# Tuning an antibody Fv against a DUF6074 family protein

The target is a DUF6074 family protein from Mesorhizobium, possibly a single domain of it: MSVSAFPVSRELSSVRIVADAIARLPNDEAAVLWDETAKHLLSVAIERGHDTDRARTEVVRFFDAVQRMRTTVSSK

The starting binder is an antibody Fv: VH: QVQLVQSGAEVKKPGASVKVSCKASGYTFTGYYIHWVRQAPGQGLEWMGWINPKSGRTNFAQIFQGRVTLTRDTSISTAYMDLNRLKSDDTAVYYCARSLSTDDDLGDYGMDVWGAGTTVTVSS VL: DIQMTQSPSSLSASVGDRVTITCQASQDTFGFLNWYQQQPGKAPKLLIYDARTLHTGVPSRFSGSGSGTDFTFTISSLQPEDIGTYYCQQSFDKSTFGGGTKLEIK

Backbone model:
């Protein structure tokens, strides 16, 4: 079992990069990117030693952070 | 030939238990989750849980937690579903179905192969 | 657990019609959304996985779209063999089926 894994959801620069990319796309392309990013991060979390339940939790937390940053970035 | 073959129909009284088997053939048993899904007469599909045959790990819908046990015997490529403390509203067809299980769990290929179902009738 | 709301609960259409069924999740499923057909007396059959990917051997008149919490299943030109009940299923966290949509041919 993995000894120590850094939570993917706590990487602020990655959250900002994803939020910026999503904000630049038309809705249908943004939706695809959103889902593909989630699948990629799930794989990364598993490779870092999270079990699948923890990996899913970290992906949810990551996209909660992305959504909060999108609200800040897109505030008019 | 990929297939899942389930054990035969069961008639039980309230308070009893039932064990349904699901024998896999034609593929690598440990490469796919086995799901259990039931369907009461005239009702929709209700997911009960899955087992990862490689590790033996399981997960269950909240309403079945504590009543259902999922096991497997990898030497005979067979999964089992035990449901205890049966009630009349447990009367249903019980299906097993596989879905792709990778260590990465990267894709959901859905439940692509289903058993024919096992009818369990619970009556006084 | 993630709840799945599927609509309509039933519908009736003619051969050649375009049919649309929707499914809404109580929380983001990240595209882990599958569609099934169940004909009377038979086990369910997988049609679409990953929200939009056709399962092997499924005719191209079937399609899926959507993301996040809102998903749509479409039959572009209804055929007689498309009768049955259609189910969505999320598989992101445990699994949950929608309530089903019974499709009848006029």
């Amino acid at each position: 079992m993995s000894v120590s894994a850094f939570p993917v959801s706590r990487e602020l620069s990655s959250v900002r990069i994803v939020a910026d990319a999503i904000a630049r796309l038309p809705n249908d392309e943004a939706a695809v990117l959103w889902d593909e990013t989630a699948k990629h991060l799930l794989s990364v979390a598993i490779e870092r030693g999270h079990d699948t339940d923890r990996a899913r939790t970290e992906v949810v937390r990551f996209f909660d952070a992305v959504q909060r940053m999108r609200t800040t970035v897109s505030s008019k | 030939q990929v297939q899942l073959v389930q054990s035969g129909a069961e008639v039980k009284k309230p308070g009893a238990s039932v064990k349904v088997s699901c024998k896999a053939s034609g593929y690598t048993f440990t490469g796919y989750y086995i799901h259990w899904v039931r369907q009461a007469p005239g009702q929709g599909l209700e997911w009960m849980g899955w087992i990862n045959p490689k590790s033996g790990r399981t997960n269950f819908a909240q309403i079945f937690q504590g009543r259902v046990t999922l096991t497997r015997d990898t030497s005979i490529s067979t999964a089992y579903m035990d449901l205890n403390r049966l009630k009349s509203d447990d009367t249903a067809v019980y299906y097993c179905a596989r879905s792709l299980s990778t260590d990465d769990d990267l894709g959901d290929y859905g439940m692509d192969v289903w058993g024919a179902g096992t009818t369990v009738t619970v009556s006084s | 657990d993630i709840q799945m709301t599927q609509s309509p609960s039933s519908l009736s259409a003619s051969v050649g019609d375009r049919v649309t069924i929707t499914c809404q999740a109580s929380q983001d499923t990240f595209g882990f959304l599958n569609w099934y057909q169940q004909q009377p007396g038979k086990a369910p059959k997988l049609l679409i996985y990953d929200a939009r990917t056709l399962h092997t051997g499924v005719p191209s008149r079937f399609s899926g779209s959507g993301s996040g919490t809102d998903f749509t299943f479409t039959i572009s030109s209804l055929q007689p063999e498309d009768i049955g009940t259609y189910y969505c299923q999320q598989s992101f966290d445990k699994s949950t089926f929608g309530g089903g949509t019974k499709l009848e041919i006029k």

The site is helical and spans target Ala31 to Phe63. It mixes hydrophobic side chains (Trp34, Leu42, Ile46, Val60, Phe63) with charged ones (Asp35, Lys39, Asp53, Arg56). All structures and binding effects here are computed, not measured.

Binder residues carry the label VH or VL and are numbered sequentially along each chain; unlabelled residues belong to the target. Each variant is built on, and compared with, the best design so far, called the parent sequence.

## 1. VL F92Y

VL F92Y is predicted to compromise binding severely. In the parent, VL Phe92 of CDR-L3 packs against Arg56 and Val60 and makes a backbone hydrogen bond to Arg56. With tyrosine, the complex cannot be modelled reliably. The only addition is a hydroxyl, which suggests that this spot has little tolerance for extra length or polarity.

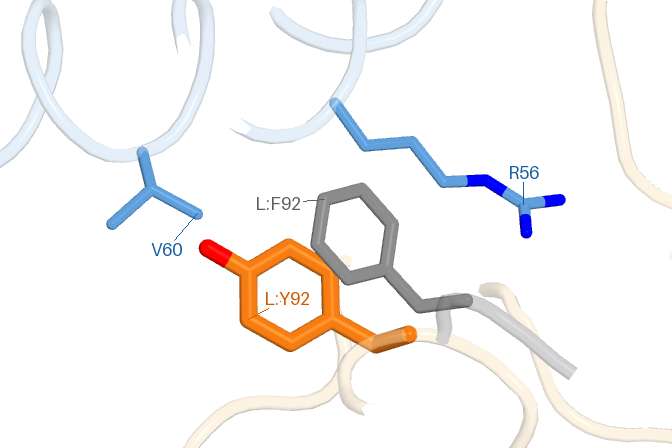
VL F92Y beside Arg56 and Val60, with the old side chain gray, the new one orange and target residues blue. In every panel, a dashed line is a polar contact in that particular model; some don't hold up in repeat predictions, and the text doesn't count them.

## 2. VL G31H/F92Q

The computed effect of VL G31H/F92Q is strongly unfavorable, and no dependable binding mode emerges. VL Gly31 of CDR-L1 only grazes Asp35 in the parent. Histidine adds bulk there, while glutamine replaces the ring lying against Arg56 and Val60 with a polar amide. Either could be responsible.

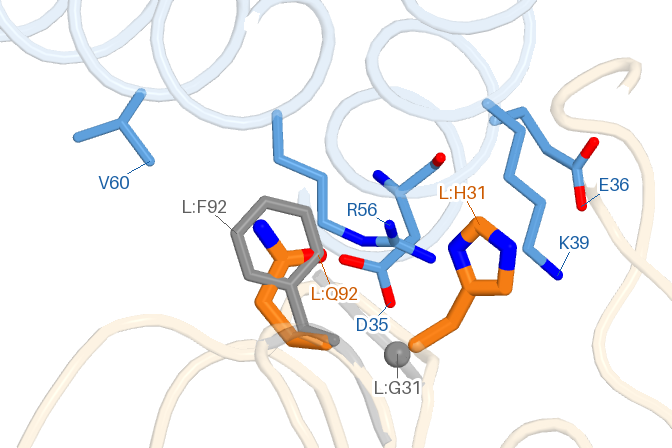
VL G31H/F92Q laid onto the parent's pose, near Asp35, Lys39, Arg56 and Val60.

## 3. VH R57S with VL R52K

With VH R57S and VL R52K in place, the binder is predicted to fall far short of the parent, and its placement becomes uncertain. VH Arg57 has no lasting target contact, whereas VL Arg52 of CDR-L2 forms a salt bridge with Asp35. Lysine keeps the charge but lacks arginine's broad, hydrogen-bonding guanidinium group. That is a plausible cause, though the VH change may contribute.

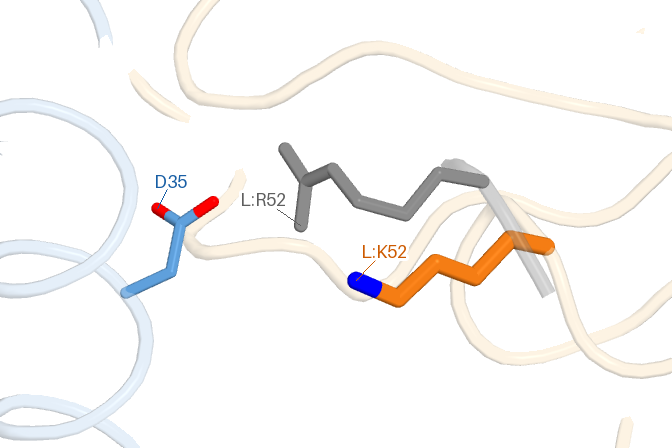
VL R52K beside Asp35.

## 4. VH L106F with VL D28N/D93N

Predicted binding after VH L106F and VL D28N/D93N is much worse than the parent's. Beforehand, VH Leu106 of CDR-H3 rests on Ser43 and VL Asp93 brushes Arg56. VL Asp28 hydrogen-bonds to Trp34 but sits near the similarly charged Asp35. Any relief of that repulsion is not enough: with a bulkier ring and two acids neutralized, the model finds no convincing fit.

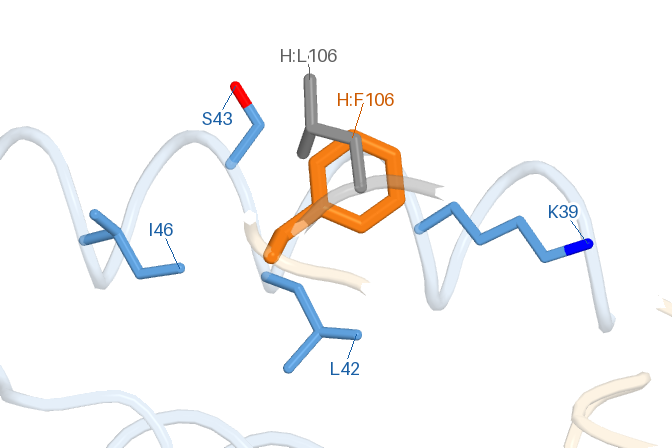
VH L106F among Lys39, Leu42, Ser43 and Ile46.

## 5. VH D104S/D105L with VL D93S

Against the target, the form carrying VH D104S/D105L and VL D93S is expected to perform far worse than the parent. The aspartates it replaces make only glancing contacts: VH Asp104 with Ile46, VH Asp105 with Thr52 and Arg56, and VL Asp93 with Arg56. Such light contacts do not explain why the binder no longer docks reliably.

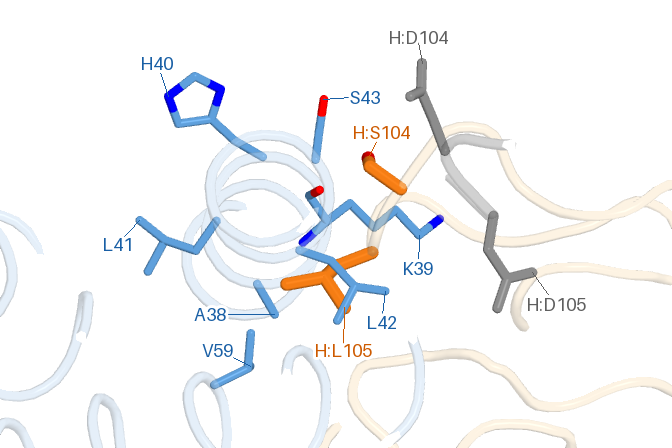
VH D104S/D105L laid onto the parent's pose, with Lys39, Leu42 and Ser43 among the residues drawn.

## 6. VH D105M with VL D28E

The variant with VH D105M and VL D28E, modelled in complex with the target, is seemingly a stronger binder. VH Met105 trades the aspartate's faint contacts for packing on Ile46, a natural partner for a flexible hydrophobic side chain. VL Glu28 stays near Asp35 and, in this model, lacks the hydrogen bond to Trp34. The new packing may explain the gain, but neither change is tested alone. Both enter the parent sequence.

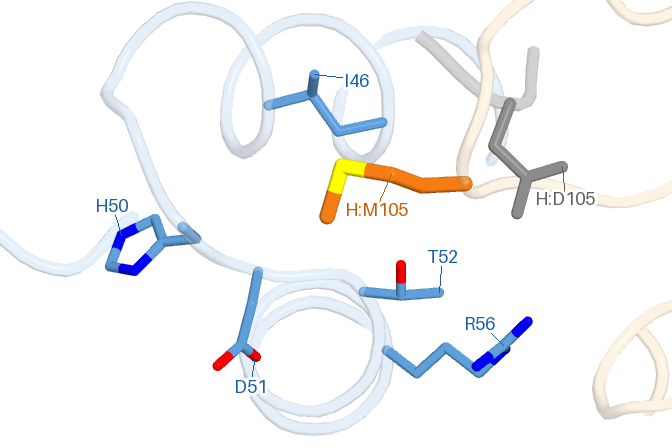
VH D105M near Ile46, Thr52 and Arg56.

## 7. VH D103R with VL R52Y

VH D103R with VL R52Y appears to compromise predicted binding. VH residue 103 skims Ile46 before and after. VL Arg52, which in this parent packs on Val32 as well as pairing with Asp35, gives way to a tyrosine with no stable contact. VH Leu106 gains packing on Thr52, but that probably cannot make up for the lost salt bridge.

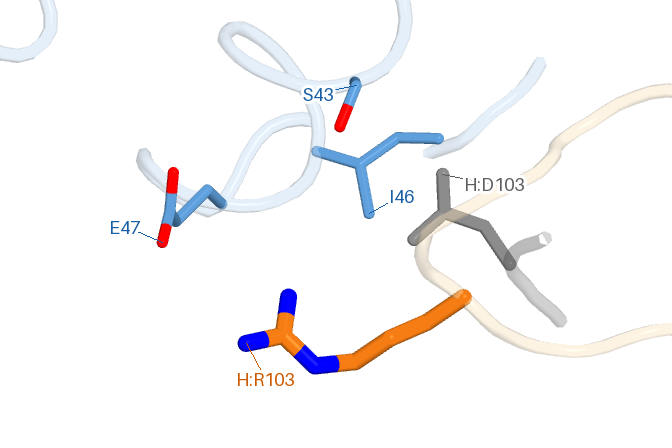
VH D103R near Ser43, Ile46 and Glu47.

## 8. VL F30W/D50N/F92H

For VL F30W/D50N/F92H, the predicted effect is highly unfavorable, leaving no trustworthy complex. In the parent, VL Phe30 of CDR-L1 lies against a hydrophobic patch of Trp34, Ala38, Val59, Val60 and Phe63, and VL Asp50 of CDR-L2 forms a salt bridge with Lys39. Tryptophan may crowd the patch, asparagine removes the charge, and histidine makes the ring at VL 92 more polar. Their shares cannot be separated.

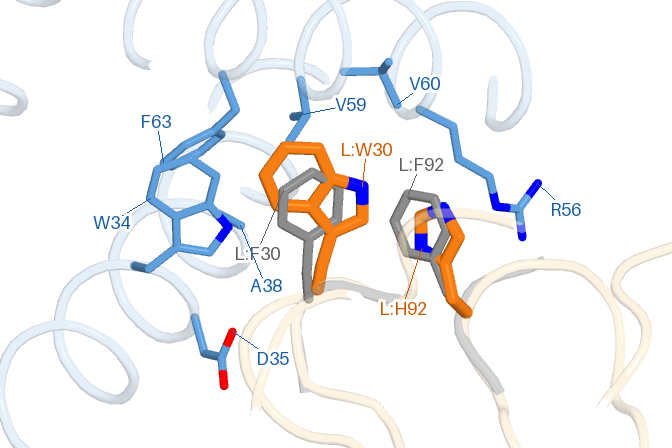
VL F30W/F92H laid onto the parent's pose, near Trp34, Arg56, Val60 and Phe63.

## 9. VL R52T

With VL R52T in place, the binder is expected to underperform the parent by a wide margin, and has no well-defined position on the target. Threonine is uncharged and probably too short to replace arginine's contacts with Val32 and Asp35. This lone change shows that VL Arg52 matters in the models, although the contacts do not explain why the tyrosine variant loses less.

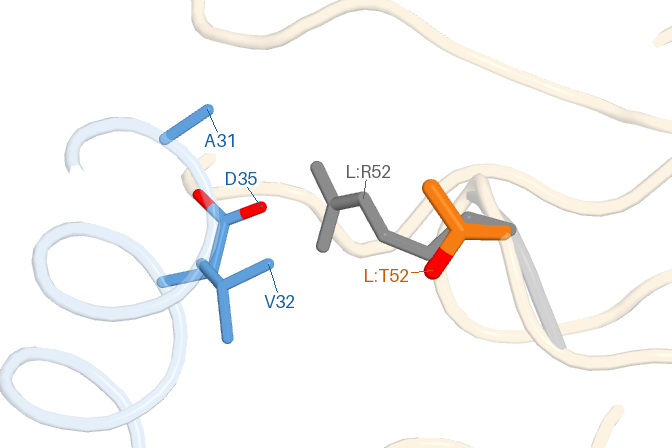
VL R52T laid onto the parent's pose, beside Ala31, Val32 and Asp35.

## 10. VH D103N with VL D93E

Computed binding after VH D103N and VL D93E is far worse than the parent's, with no secure docking arrangement. VH Asp103 has only its marginal contact with Ile46, but VL Asp93 in this parent packs on Arg56 and forms a salt bridge with it. Glutamate's extra carbon might misplace the charge or bring it toward Asp53, though the VH change cannot be ruled out.

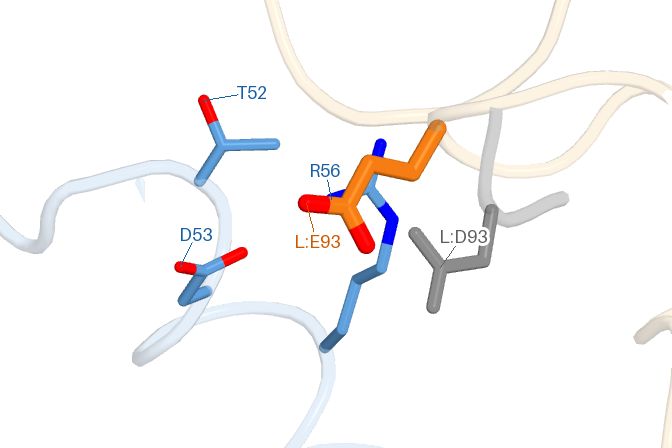
VL D93E laid onto the parent's pose, near Thr52, Asp53 and Arg56.

## 11. VL G31P/F92G

The VL G31P/F92G form is predicted to perform much worse against the target, and its orientation is unresolved. VL Gly31 makes a backbone hydrogen bond to Asp35 in this parent; proline has no amide hydrogen to donate and restricts the loop. Glycine at VL 92 removes the ring that covers Arg56 and Val60. Both changes could plausibly do harm.

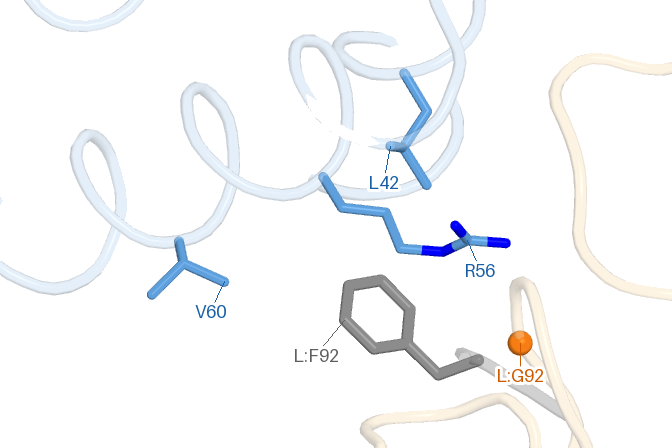
VL F92G laid onto the parent's pose, near Leu42, Arg56 and Val60.

## 12. VL F30L/D50N

Modelled with the target, the VL F30L/D50N variant looks a far weaker binder, with no credible pose. Leucine is hydrophobic but offers the Trp34 and Phe63 patch less surface than phenylalanine, and asparagine cannot form the salt bridge with Lys39. Because VL D50N accompanies both substitutions at VL 30, the lost charge alone could account for both results.

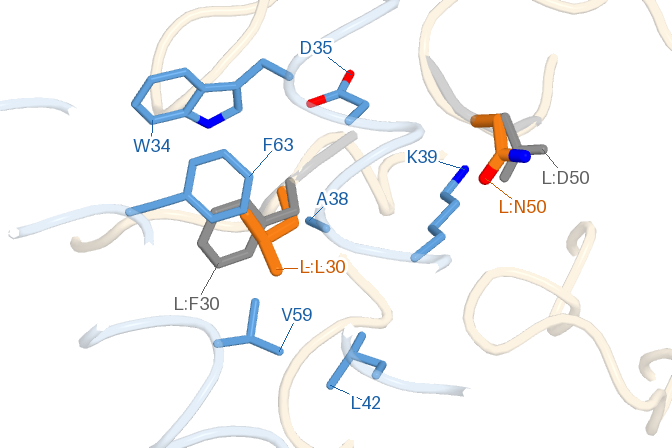
VL F30L/D50N laid onto the parent's pose, near Trp34, Ala38, Lys39 and Phe63.

## 13. VH D103T with VL R52K

VH D103T with VL R52K is predicted to weaken binding sharply, and the model cannot settle on a complex. The parent's contacts at stake are a light touch on Ile46 and the arginine's hold on Val32 and Asp35. Lysine has now fared badly alongside different VH changes, which suggests that positive charge alone is insufficient at VL 52.

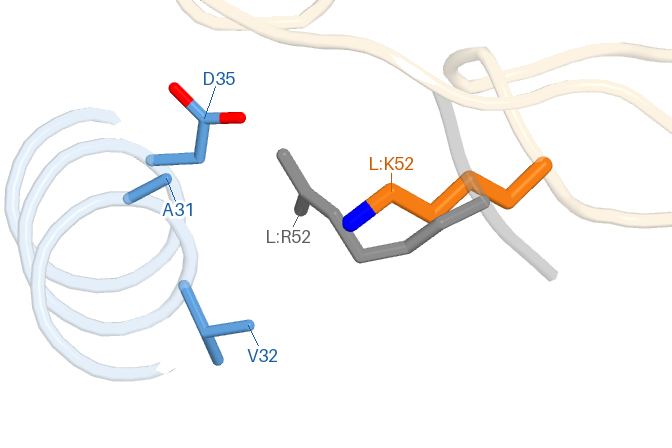
VL R52K beside Ala31, Val32 and Asp35.

## 14. VH Y33N/D103S/M105D

The computed effect of VH Y33N/D103S/M105D is favorable. VH residue 33, in CDR-H1, has no persistent target contact as tyrosine or asparagine. VH Ser103 loses the slight contact with Ile46, and the restored VH Asp105 gives up packing on Ile46 and merely brushes Thr52. The contacts do not explain the gain, but evidently the methionine is dispensable here. This variant becomes the parent sequence.

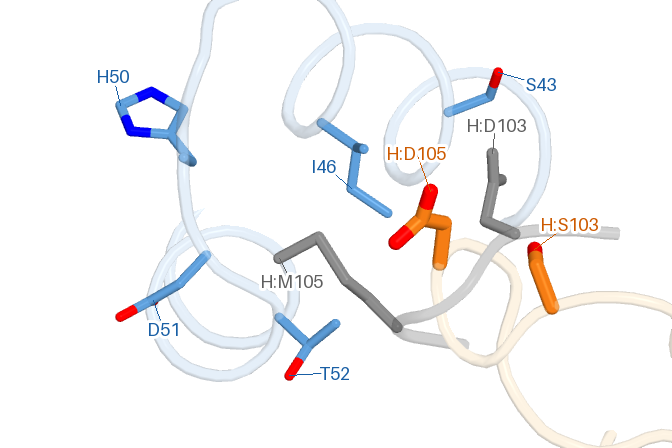
VH D103S/M105D near Ser43, Ile46 and Thr52.

## 15. VH D108G

With VH D108G in place, the binder is predicted to outbind the parent. Neither aspartate nor glycine at this CDR-H3 position holds a target contact, but nearby VH Leu106 gains a backbone hydrogen bond to Arg56. Glycine's flexibility may let the loop settle closer to the target. The change is kept.

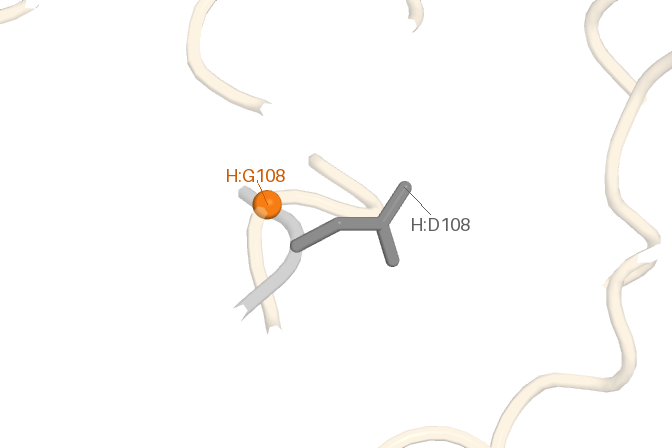
VH D108G, with no target residue close enough to be drawn.

## The resulting design

The best design carries VH Y33N/D103S/D108G and VL D28E: VH: QVQLVQSGAEVKKPGASVKVSCKASGYTFTGYNIHWVRQAPGQGLEWMGWINPKSGRTNFAQIFQGRVTLTRDTSISTAYMDLNRLKSDDTAVYYCARSLSTSDDLGGYGMDVWGAGTTVTVSS VL: DIQMTQSPSSLSASVGDRVTITCQASQETFGFLNWYQQQPGKAPKLLIYDARTLHTGVPSRFSGSGSGTDFTFTISSLQPEDIGTYYCQQSFDKSTFGGGTKLEIK

It is predicted to bind far better than the starting Fv, although confidence in the modelled interface is only moderate.

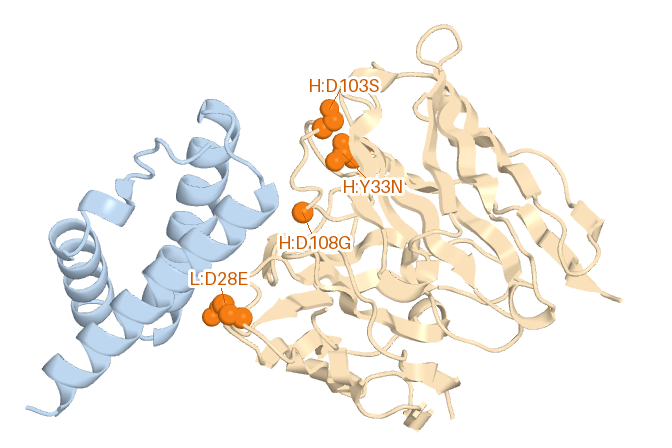
The whole final complex, with the target pale blue, the binder pale orange and side chains that differ from the start as orange spheres.

## What the predictions favor

The light chain carries most of the interface. The predictions favor phenylalanine at VL 92, against Leu42, Arg56 and Val60, where even tyrosine is poorly tolerated. They also favor arginine at VL 52, reaching Val32 and Asp35.

The best design retains VL Phe30 on the Trp34 and Phe63 patch, VL Asp50 paired with Lys39, VL Gly31, and VL Asp93 against Arg56, though these are changed only in combinations. VL Phe32, packed on Lys39 and Leu42, and VL Ser67, on Ala31, are untested. VL Glu28 hydrogen-bonds to Trp34 in the final model, despite the nearby Asp35.

On the heavy chain, VH Leu106 ends up packed on Leu42, Ile46 and Thr52, with its backbone bonded to Arg56. The models favor glycine at VH 108, and the best design also has a small serine at VH 103. The predicted room for improvement lies mainly around this loop and the edge of the interface. Avoid replacing the central VL rings or salt-bridging residues, even with close chemical relatives.